A surface lined with carboxylates poses a chemical problem: its charges are well solvated, and a partner that covers them has to make up for the water it displaces. The site on this target, a pectinesterase inhibitor domain-containing protein from flowering plants (Mesangiospermae), was such a surface, a largely helical face with aspartates and glutamates spread among patches of nonpolar side chains.

The target sequence was: MKLFFSLMFFSFCLLSFSHGAISVNLIRNTCKKASQSDPKLSFNFCVASLRRNPKSQTSDLQELGVISMELAIANATSTSSSISKLLKNKKLDPFTSICLKDCLGLYLDAVPTLKDAIEDFKTRDFYVANVGVSSAMEASSTCEDGFKEKEGAVSPLKKEDRDFFQLNAIALAIINMFH

The starting design, a 75-residue minibinder, was: SVEEIIRLGRNMPPKGAHRGKILADRLEALLNAKKAVDDSDGDDDDEERKSKYRRILMRLMNRLIKIILDRLRRH

The predicted pose of the binder on its target:
């Protein structure tokens, strides 16, 4: 009797998950859970970010996790290029230049960290994948904190650091949905 | 040692900068996380996972150490 109810419940759950996850709202449901778990993650940012990859509409939760980390890698790579371009300005304030060099190193280190996290996630090492994504997320926080070390300094990377933080928050939320 | 780098970062002169404290606090949090991994009990299967965790933490810690040391040198 218990086994029979477990099999019927399992079959019903599989049909419900398959039907809902494939056809209607996996991205929106995922982003609802993710934004509820981190107040710094915007629901609209999450949905818009995942929808940038057209494969996301037909992806399962594991593939959305991989896509979110790939988006973070692309963002870190683009941010690294933007920092390098800013550093070519020879009239740059010396403190800002020091901070930008620090941020560049942080974002360059985040790329291999996230590539490793993708492989850890694919091999179901969710604990290590979580640590990897959390470590990469710290690049944006550390970059911004470096600017706060001087009173009145204004970070030129607030948008980039916020976006990278949120992309990693999506990935962390998805990883934490696995055991 | 990482503890000496943390102390030097926290005590950077002069008052208007506060340049080292926030970064040193962040480095200390990472060091404490690494110590917790090193002190945790685990079987042989956990040792490979701990080793990956240590490498990830060390990458960020090494970057922060470089940042703090570069700022100390520039003051």
């Amino acid at each position: 009797m218990k086994l029979f109810f477990s099999l019927m419940f399992f079959s019903f759950c599989l049909l419900s998950f398959s039907h809902g996850a494939i056809s209607v709202n996996l991205i929106r449901n995922t982003c609802k859970k993710a934004s509820q778990s981190d107040p710094k993650l915007s629901f609209n940012f999450c949905v818009a970010s995942l929808r940038r990859n057209p494969k996301s509409q037909t992806s399962d939760l594991q593939e959305l996790g991989v896509i979110s980390m790939e988006l973070a890698i692309a963002n870190a790579t683009s941010t690294s290029s933007s920092i390098s371009k800013l550093l070519k300005n020879k009239k740059l304030d010396p403190f800002t230049s020091i901070c930008l060099k620090d941020c560049l190193g942080l974002y360059l280190d985040a790329v291999p960290t996230l590539k490793d996290a993708i492989e850890d996630f694919k091999t179901r090492d969710f604990y290590v994948a979580n640590v990897g994504v959390s470590s990469a997320m710290e690049a944006s926080s550390t970059c911004e904190d470096g600017f706060k070390e001087k009173e009145g300094a204004v970070s030129p990377l607030k948008k980039e650091d916020r976006d990278f933080f949120q992309l990693n928050a999506i990935a962390l939320a998805i990883i934490n949905m696995f055991h | 040692s990482v503890e000496e780098i943390i102390r030097l970062g926290r005590n950077m002169p002069p008052k208007g900068a506060h340049r080292g404290k926030i970064l040193a606090d962040r480095l200390e949090a990472l060091l404490n996380a690494k110590k917790a991994v090193d002190d945790s009990d685990g079987d042989d299967d956990d040792e490979e996972r701990k080793s990956k965790y240590r490498r990830i933490l060390m990458r960020l810690m090494n970057r922060l150490i470089k940042i703090i040391l570069d700022r100390l040198r520039r003051h």

Nothing was tested at the bench, so all structures and effects on binding are a model's predictions. Each mutant carried one replacement in the incumbent, the best design up to that point, and was compared with it. At the outset, the binder's second helix lay against the target between Glu138 and Glu149, and its third ran from target Tyr127 across to Ile98.

R59I, in the middle of the third helix, was expected to reduce affinity sharply. Binder Arg59 had made a hydrogen bond to target Thr113 and a salt bridge with Asp116, neither of which an isoleucine side chain can form. The mutant could not be placed reliably on the target, so the loss of those interactions was a likely cause rather than a visible one.

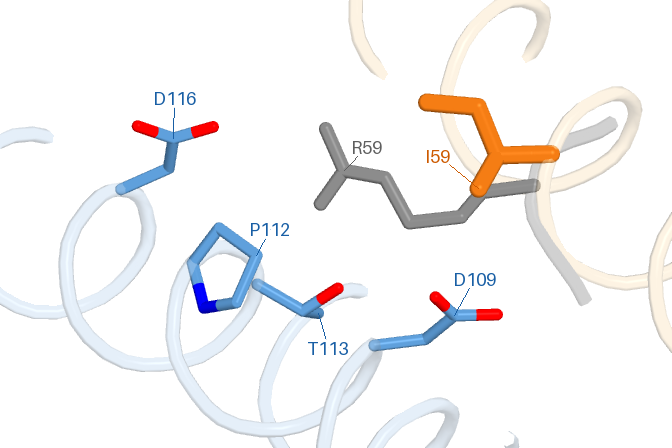
R59I laid onto the incumbent's pose, with the old side chain in gray, the new one in orange and target Asp109, Pro112, Thr113 and Asp116 in blue. Throughout, dashed lines are the polar contacts of just the one model drawn; some don't hold up in repeat predictions, and the text doesn't count them.

With R63H, one turn further along, predicted affinity fell steeply. Binder Arg63 had rested against target Gly105 and Leu106 while pairing with Asp109. No dependable binding geometry emerged for the mutant, but histidine, shorter and mostly neutral, probably could not sustain that pairing.

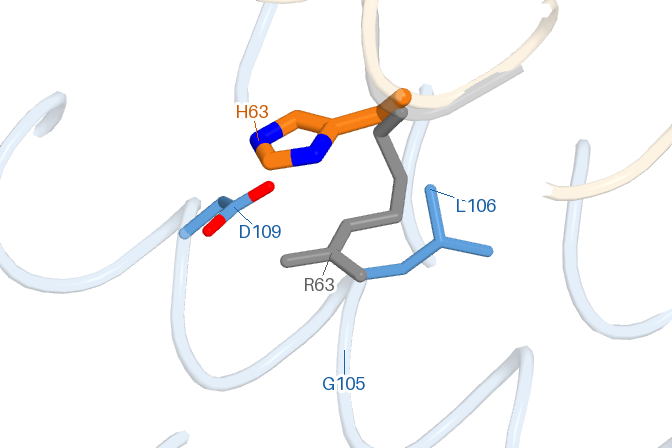
R63H laid onto the incumbent's pose, beside target Gly105, Leu106 and Asp109.

R63W scored below the incumbent, which remained the starting design. Its placement was also uncertain. Tryptophan offers ample packing surface but no positive charge for target Asp109, so both replacements at this position suggested that a ring was a poor substitute for arginine's charge and reach.

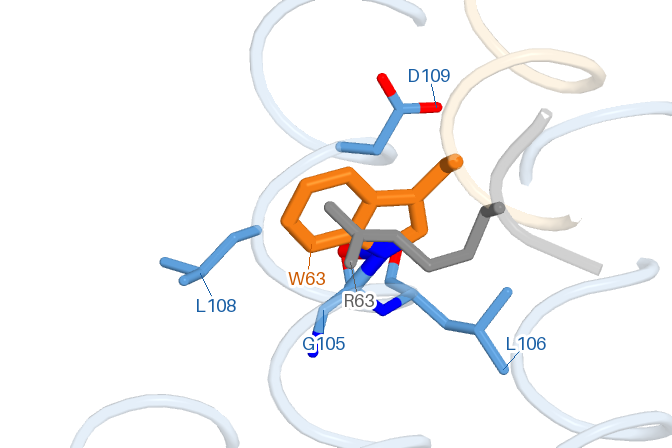
R63W with target Gly105, Leu106, Leu108 and Asp109.

R26K, in the second helix, was expected to enhance affinity greatly. Lysine preserved arginine's salt bridges with target Glu138 and Asp145 and its packing against Thr142, but gave up the hydrogen bond to Thr142 and the contact with Ser141. Elsewhere, binder Arg59 came to rest on target Pro112. The compact ammonium group may have fitted between the carboxylates more easily, although the contacts alone did not explain so large a gain. This mutant became the incumbent.

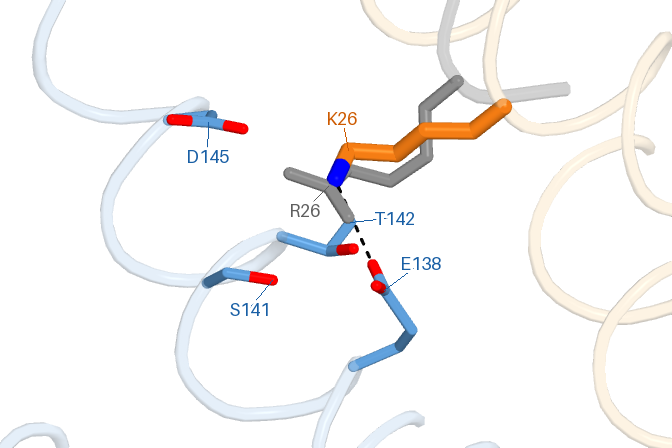
R26K among target Glu138, Ser141, Thr142 and Asp145.

Predicted affinity rose with Y53V, and the replacement was carried forward. At this third-helix position, valine touched target Tyr127 and Val131 just as tyrosine had, while nearby binder Arg49 gained a salt bridge with target Asp125. A small nonpolar group apparently sufficed for this patch, and removing bulk may have let its neighbours settle better.

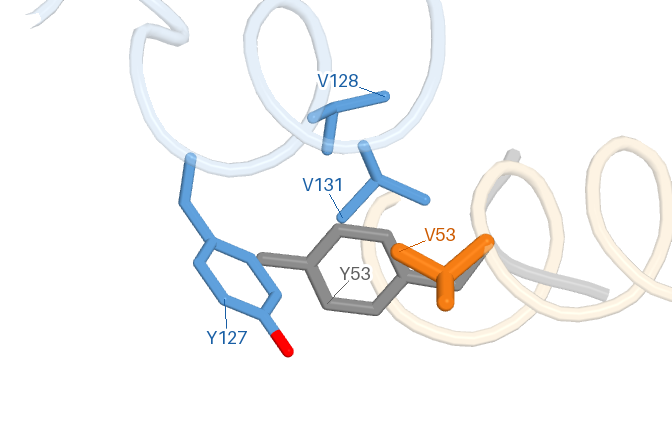
Y53V next to target Tyr127, Val128 and Val131.

G20S, in the second helix, left predicted affinity essentially unchanged and was not kept. The backbone of binder Gly20 had hydrogen-bonded to target Glu149, which serine only grazed. A new contact between binder His18 and target Phe95 may have offset the loss.

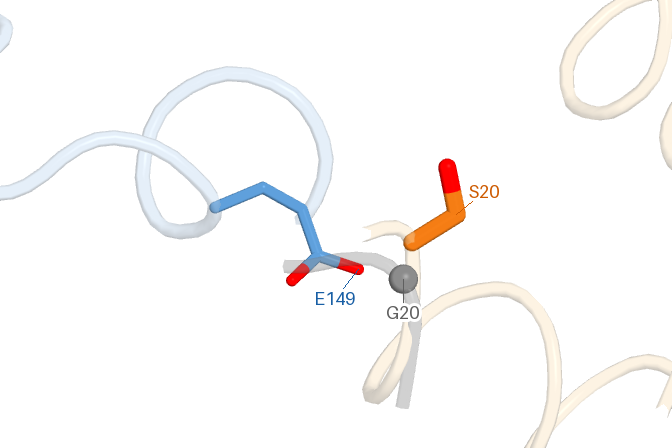
G20S beside target Glu149.

G20Y scored level with the incumbent, so glycine stayed. Tyrosine leaned on target Glu149 in place of the backbone hydrogen bond, and binder Ile22 and Leu23 picked up contacts with target Lys148 and Gly146, respectively. The position seemed to accept side chains of very different size without profiting from them.

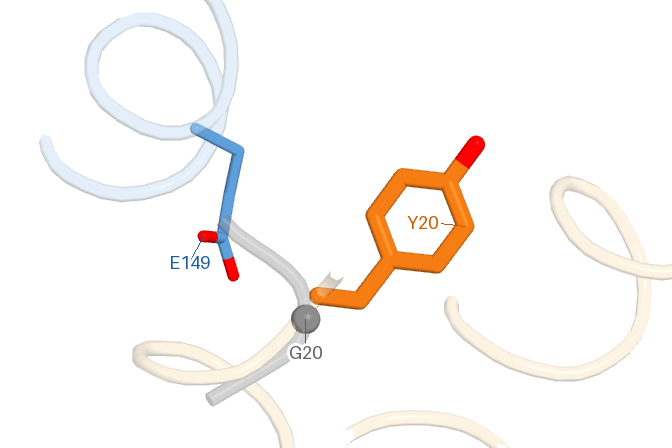
G20Y shown with target Glu149.

K52E, a charge reversal in the third helix, made little difference to predicted affinity and was set aside. Binder Lys52 had paired with target Asp120 and touched Val128. Glutamate instead put a negative charge near Asp120, and the bridge from binder Arg49 to target Asp125 also disappeared. These contacts would suggest a penalty, and they left the outcome unexplained, although ion pairs open to water often contribute little.

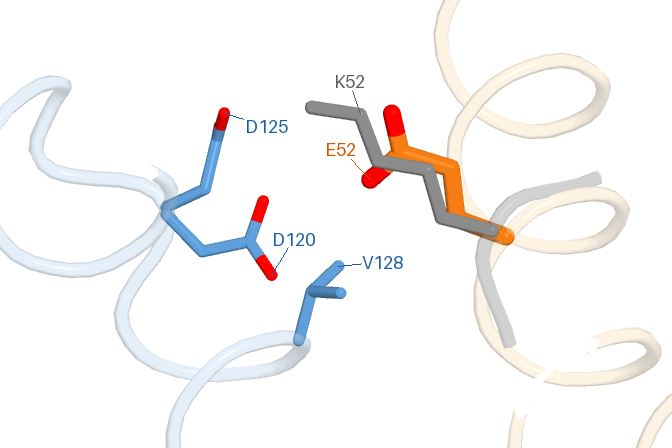
K52E near target Asp120, Asp125 and Val128.

With R19F, in the second helix, predicted affinity increased. In the incumbent, Arg19 had touched only target Glu149. Phenylalanine spread over target Thr142, Asp145, Gly146 and Glu149, and both it and binder Gly16 made backbone hydrogen bonds to Glu149. A glycine leaves a shallow opening on a helix, and covering the one at Gly146 with a flat ring plausibly mattered more than a positive charge that had formed no salt bridge. The mutant took over as incumbent.

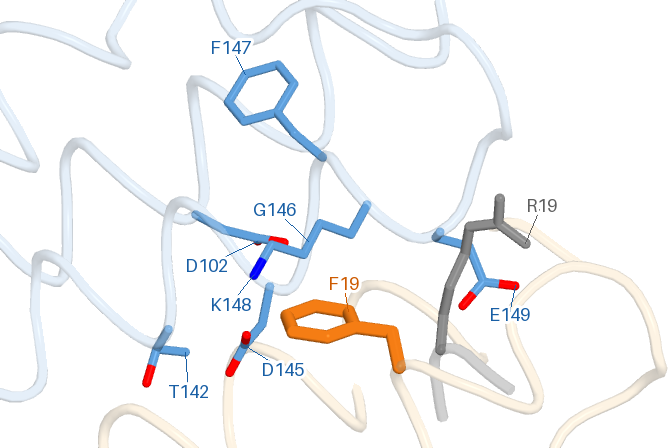
R19F with target Asp102, Thr142 and the stretch from Asp145 to Glu149.

G16F, in the loop before the second helix, scored about the same as this new incumbent and was not retained. The backbone hydrogen bond from binder Gly16 to target Glu149 gave way to a glancing contact. The ring found little to cover, and the bond appeared dispensable.

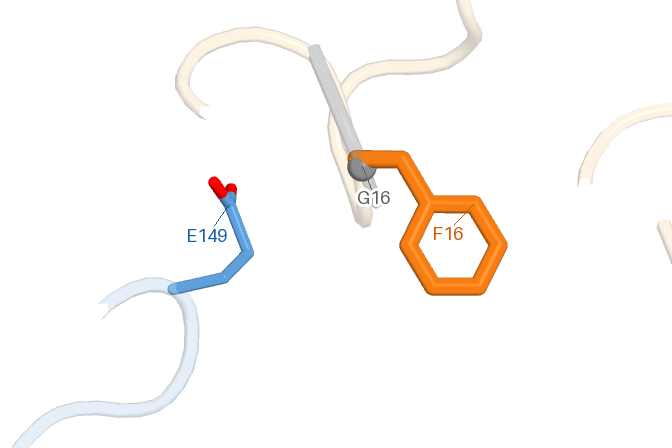
G16F alongside target Glu149.

Predicted affinity held steady with L60R, in the third helix. Arginine lay against target Ser135 and Glu138 as leucine had, without forming a salt bridge, and binder Lys26 lost its bridge to target Asp145. The aliphatic part of arginine may simply have stood in for leucine, which remained in the incumbent.

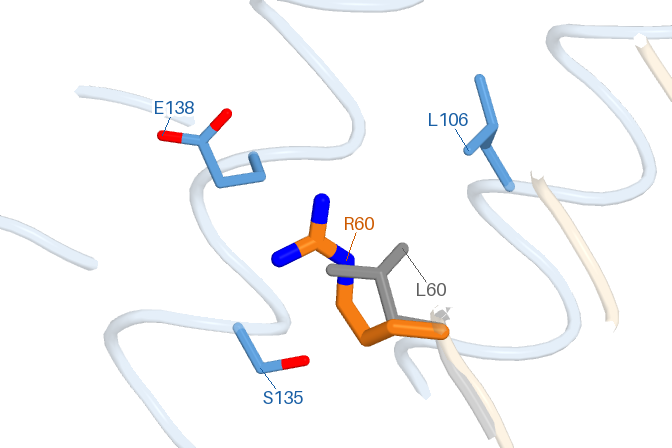
L60R among target Leu106, Ser135 and Glu138.

R74F, near the binder's C-terminus, was expected neither to enhance nor to reduce affinity. Binder Arg74 had touched target Ile98 while sitting close to the like charge of Lys101. Phenylalanine removed that apposition and reached target Pro94 and Phe95 as well as Ile98, but binder Gly16 lost its hydrogen bond to target Glu149. The broader nonpolar contact brought no net advantage, and the mutant was dropped.

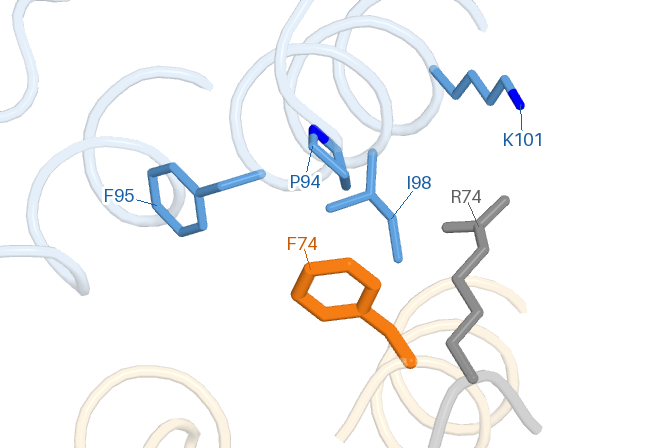
R74F with target Pro94, Phe95, Ile98 and Lys101.

G16A scored on a par with the incumbent and did not displace it. Alanine only brushed target Glu149, where glycine had made a backbone hydrogen bond, and the salt bridges from binder Arg49 to target Asp125 and from binder Arg55 to target Asp116 were lost. None of these interactions seemed decisive.

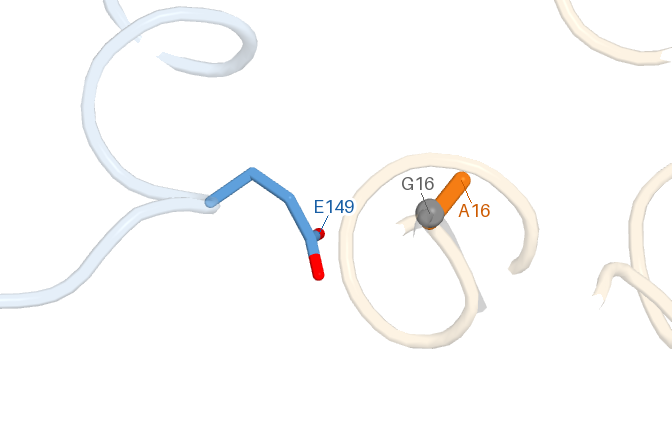
G16A next to target Glu149.

R74N produced no clear shift in predicted affinity and was not adopted. Asparagine maintained the contact with target Ile98 and carried no charge to oppose Lys101, which suggested that any repulsion felt by arginine had cost little.

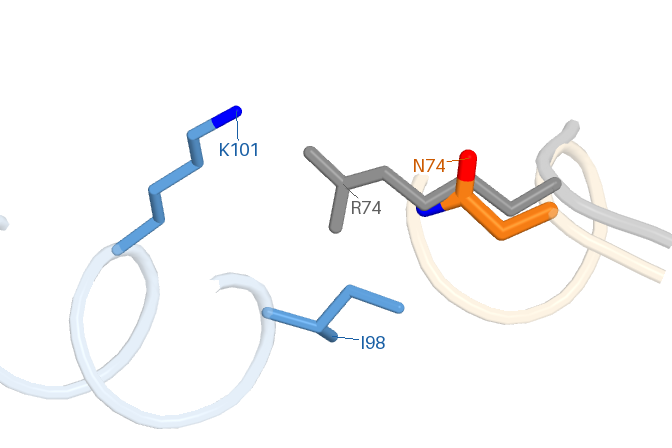
R74N beside target Ile98 and Lys101.

With H18R, early in the second helix, predicted affinity stayed about where it was. Arginine retained histidine's backbone hydrogen bond to target Glu149 and added a hydrogen bond to the backbone of target Lys148. Ordering and desolvating a flexible side chain may have cost as much as that bond returned, and histidine was kept.

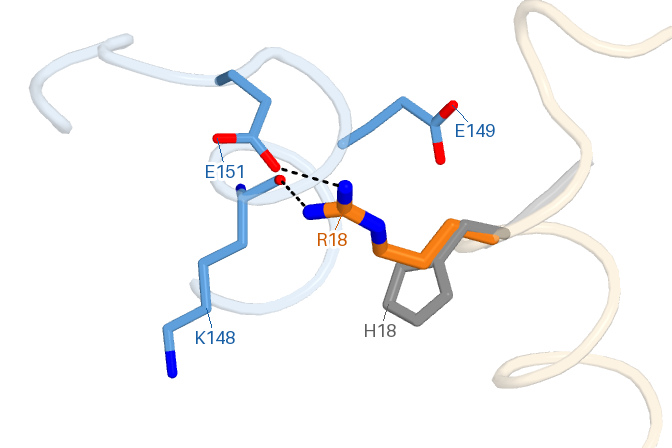
H18R near target Lys148, Glu149 and Glu151.

R55Y, in the third helix, scored much like the incumbent and was passed over. Binder Arg55 had formed a salt bridge with target Asp116, whereas tyrosine made no lasting contact with the target. As with G16A, the design appeared able to spare this bridge.

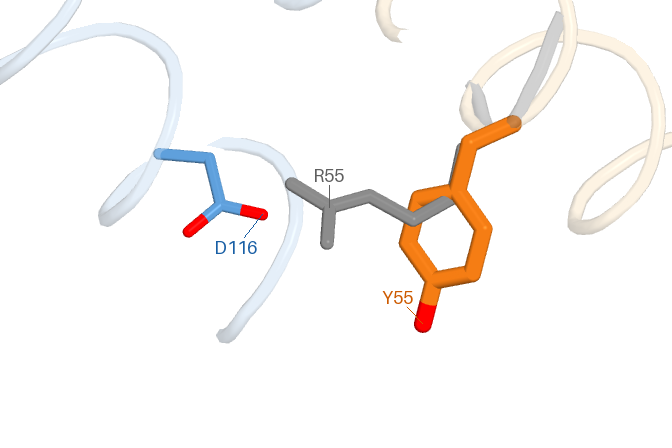
R55Y shown with target Asp116.

R74V had no appreciable effect on predicted affinity, and the incumbent stood. Valine touched target Ile98 without placing a charge near Lys101, while the hydrogen bond from binder Gly16 to target Glu149 was lost. Charged, aromatic, polar and branched side chains had thus all served about equally here.

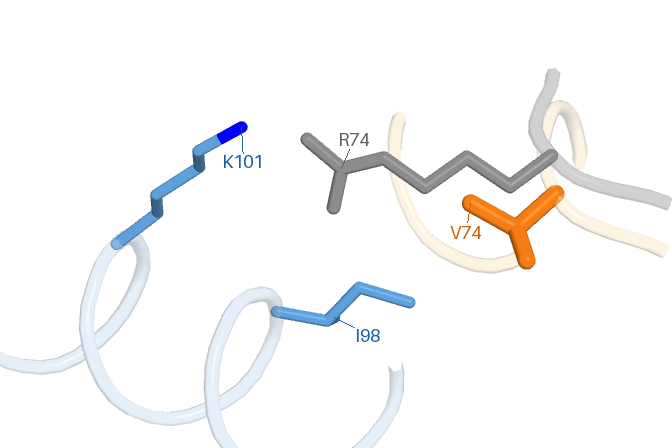
R74V alongside target Ile98 and Lys101.

The best design of the series combined R26K, Y53V and R19F. It scored far above the starting design, and its interface was modelled with confidence.

Its sequence was: SVEEIIRLGRNMPPKGAHFGKILADKLEALLNAKKAVDDSDGDDDDEERKSKVRRILMRLMNRLIKIILDRLRRH

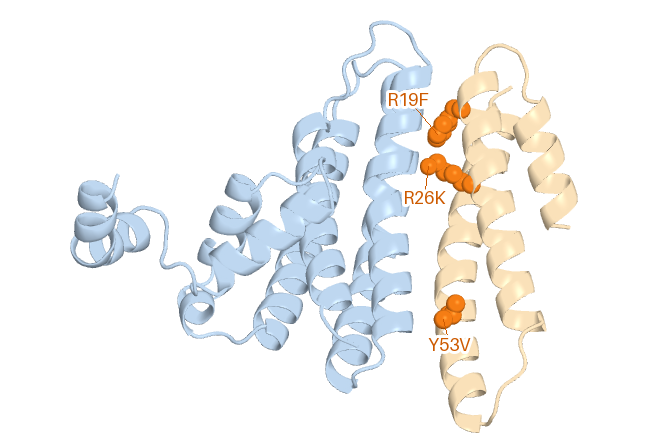
The whole final complex, with the target in pale blue, the binder in pale orange and the side chains that differ from the start as orange spheres.

Taken together, the predictions favored positive charge at particular places on this acidic face. The interface appeared to rest on binder Arg59, near target Thr113, on binder Arg63, paired with target Asp109, and on binder position 26, where lysine was much preferred to arginine between target Glu138 and Asp145. They also favored nonpolar side chains matched to the local shape: phenylalanine at binder position 19, over the target helix around Gly146, and a compact valine at position 53, against target Tyr127. Binder Ile56, Ile67 and Arg71 made contacts too, but their importance went untested.

The changes to avoid, by these predictions, were those that exchanged Arg59 or Arg63 for a nonpolar or largely uncharged side chain. Binder positions 16, 18, 20, 52, 55, 60 and 74 tolerated the replacements tried without benefiting, so the predictions gave no reason to add positive charge or bulk indiscriminately.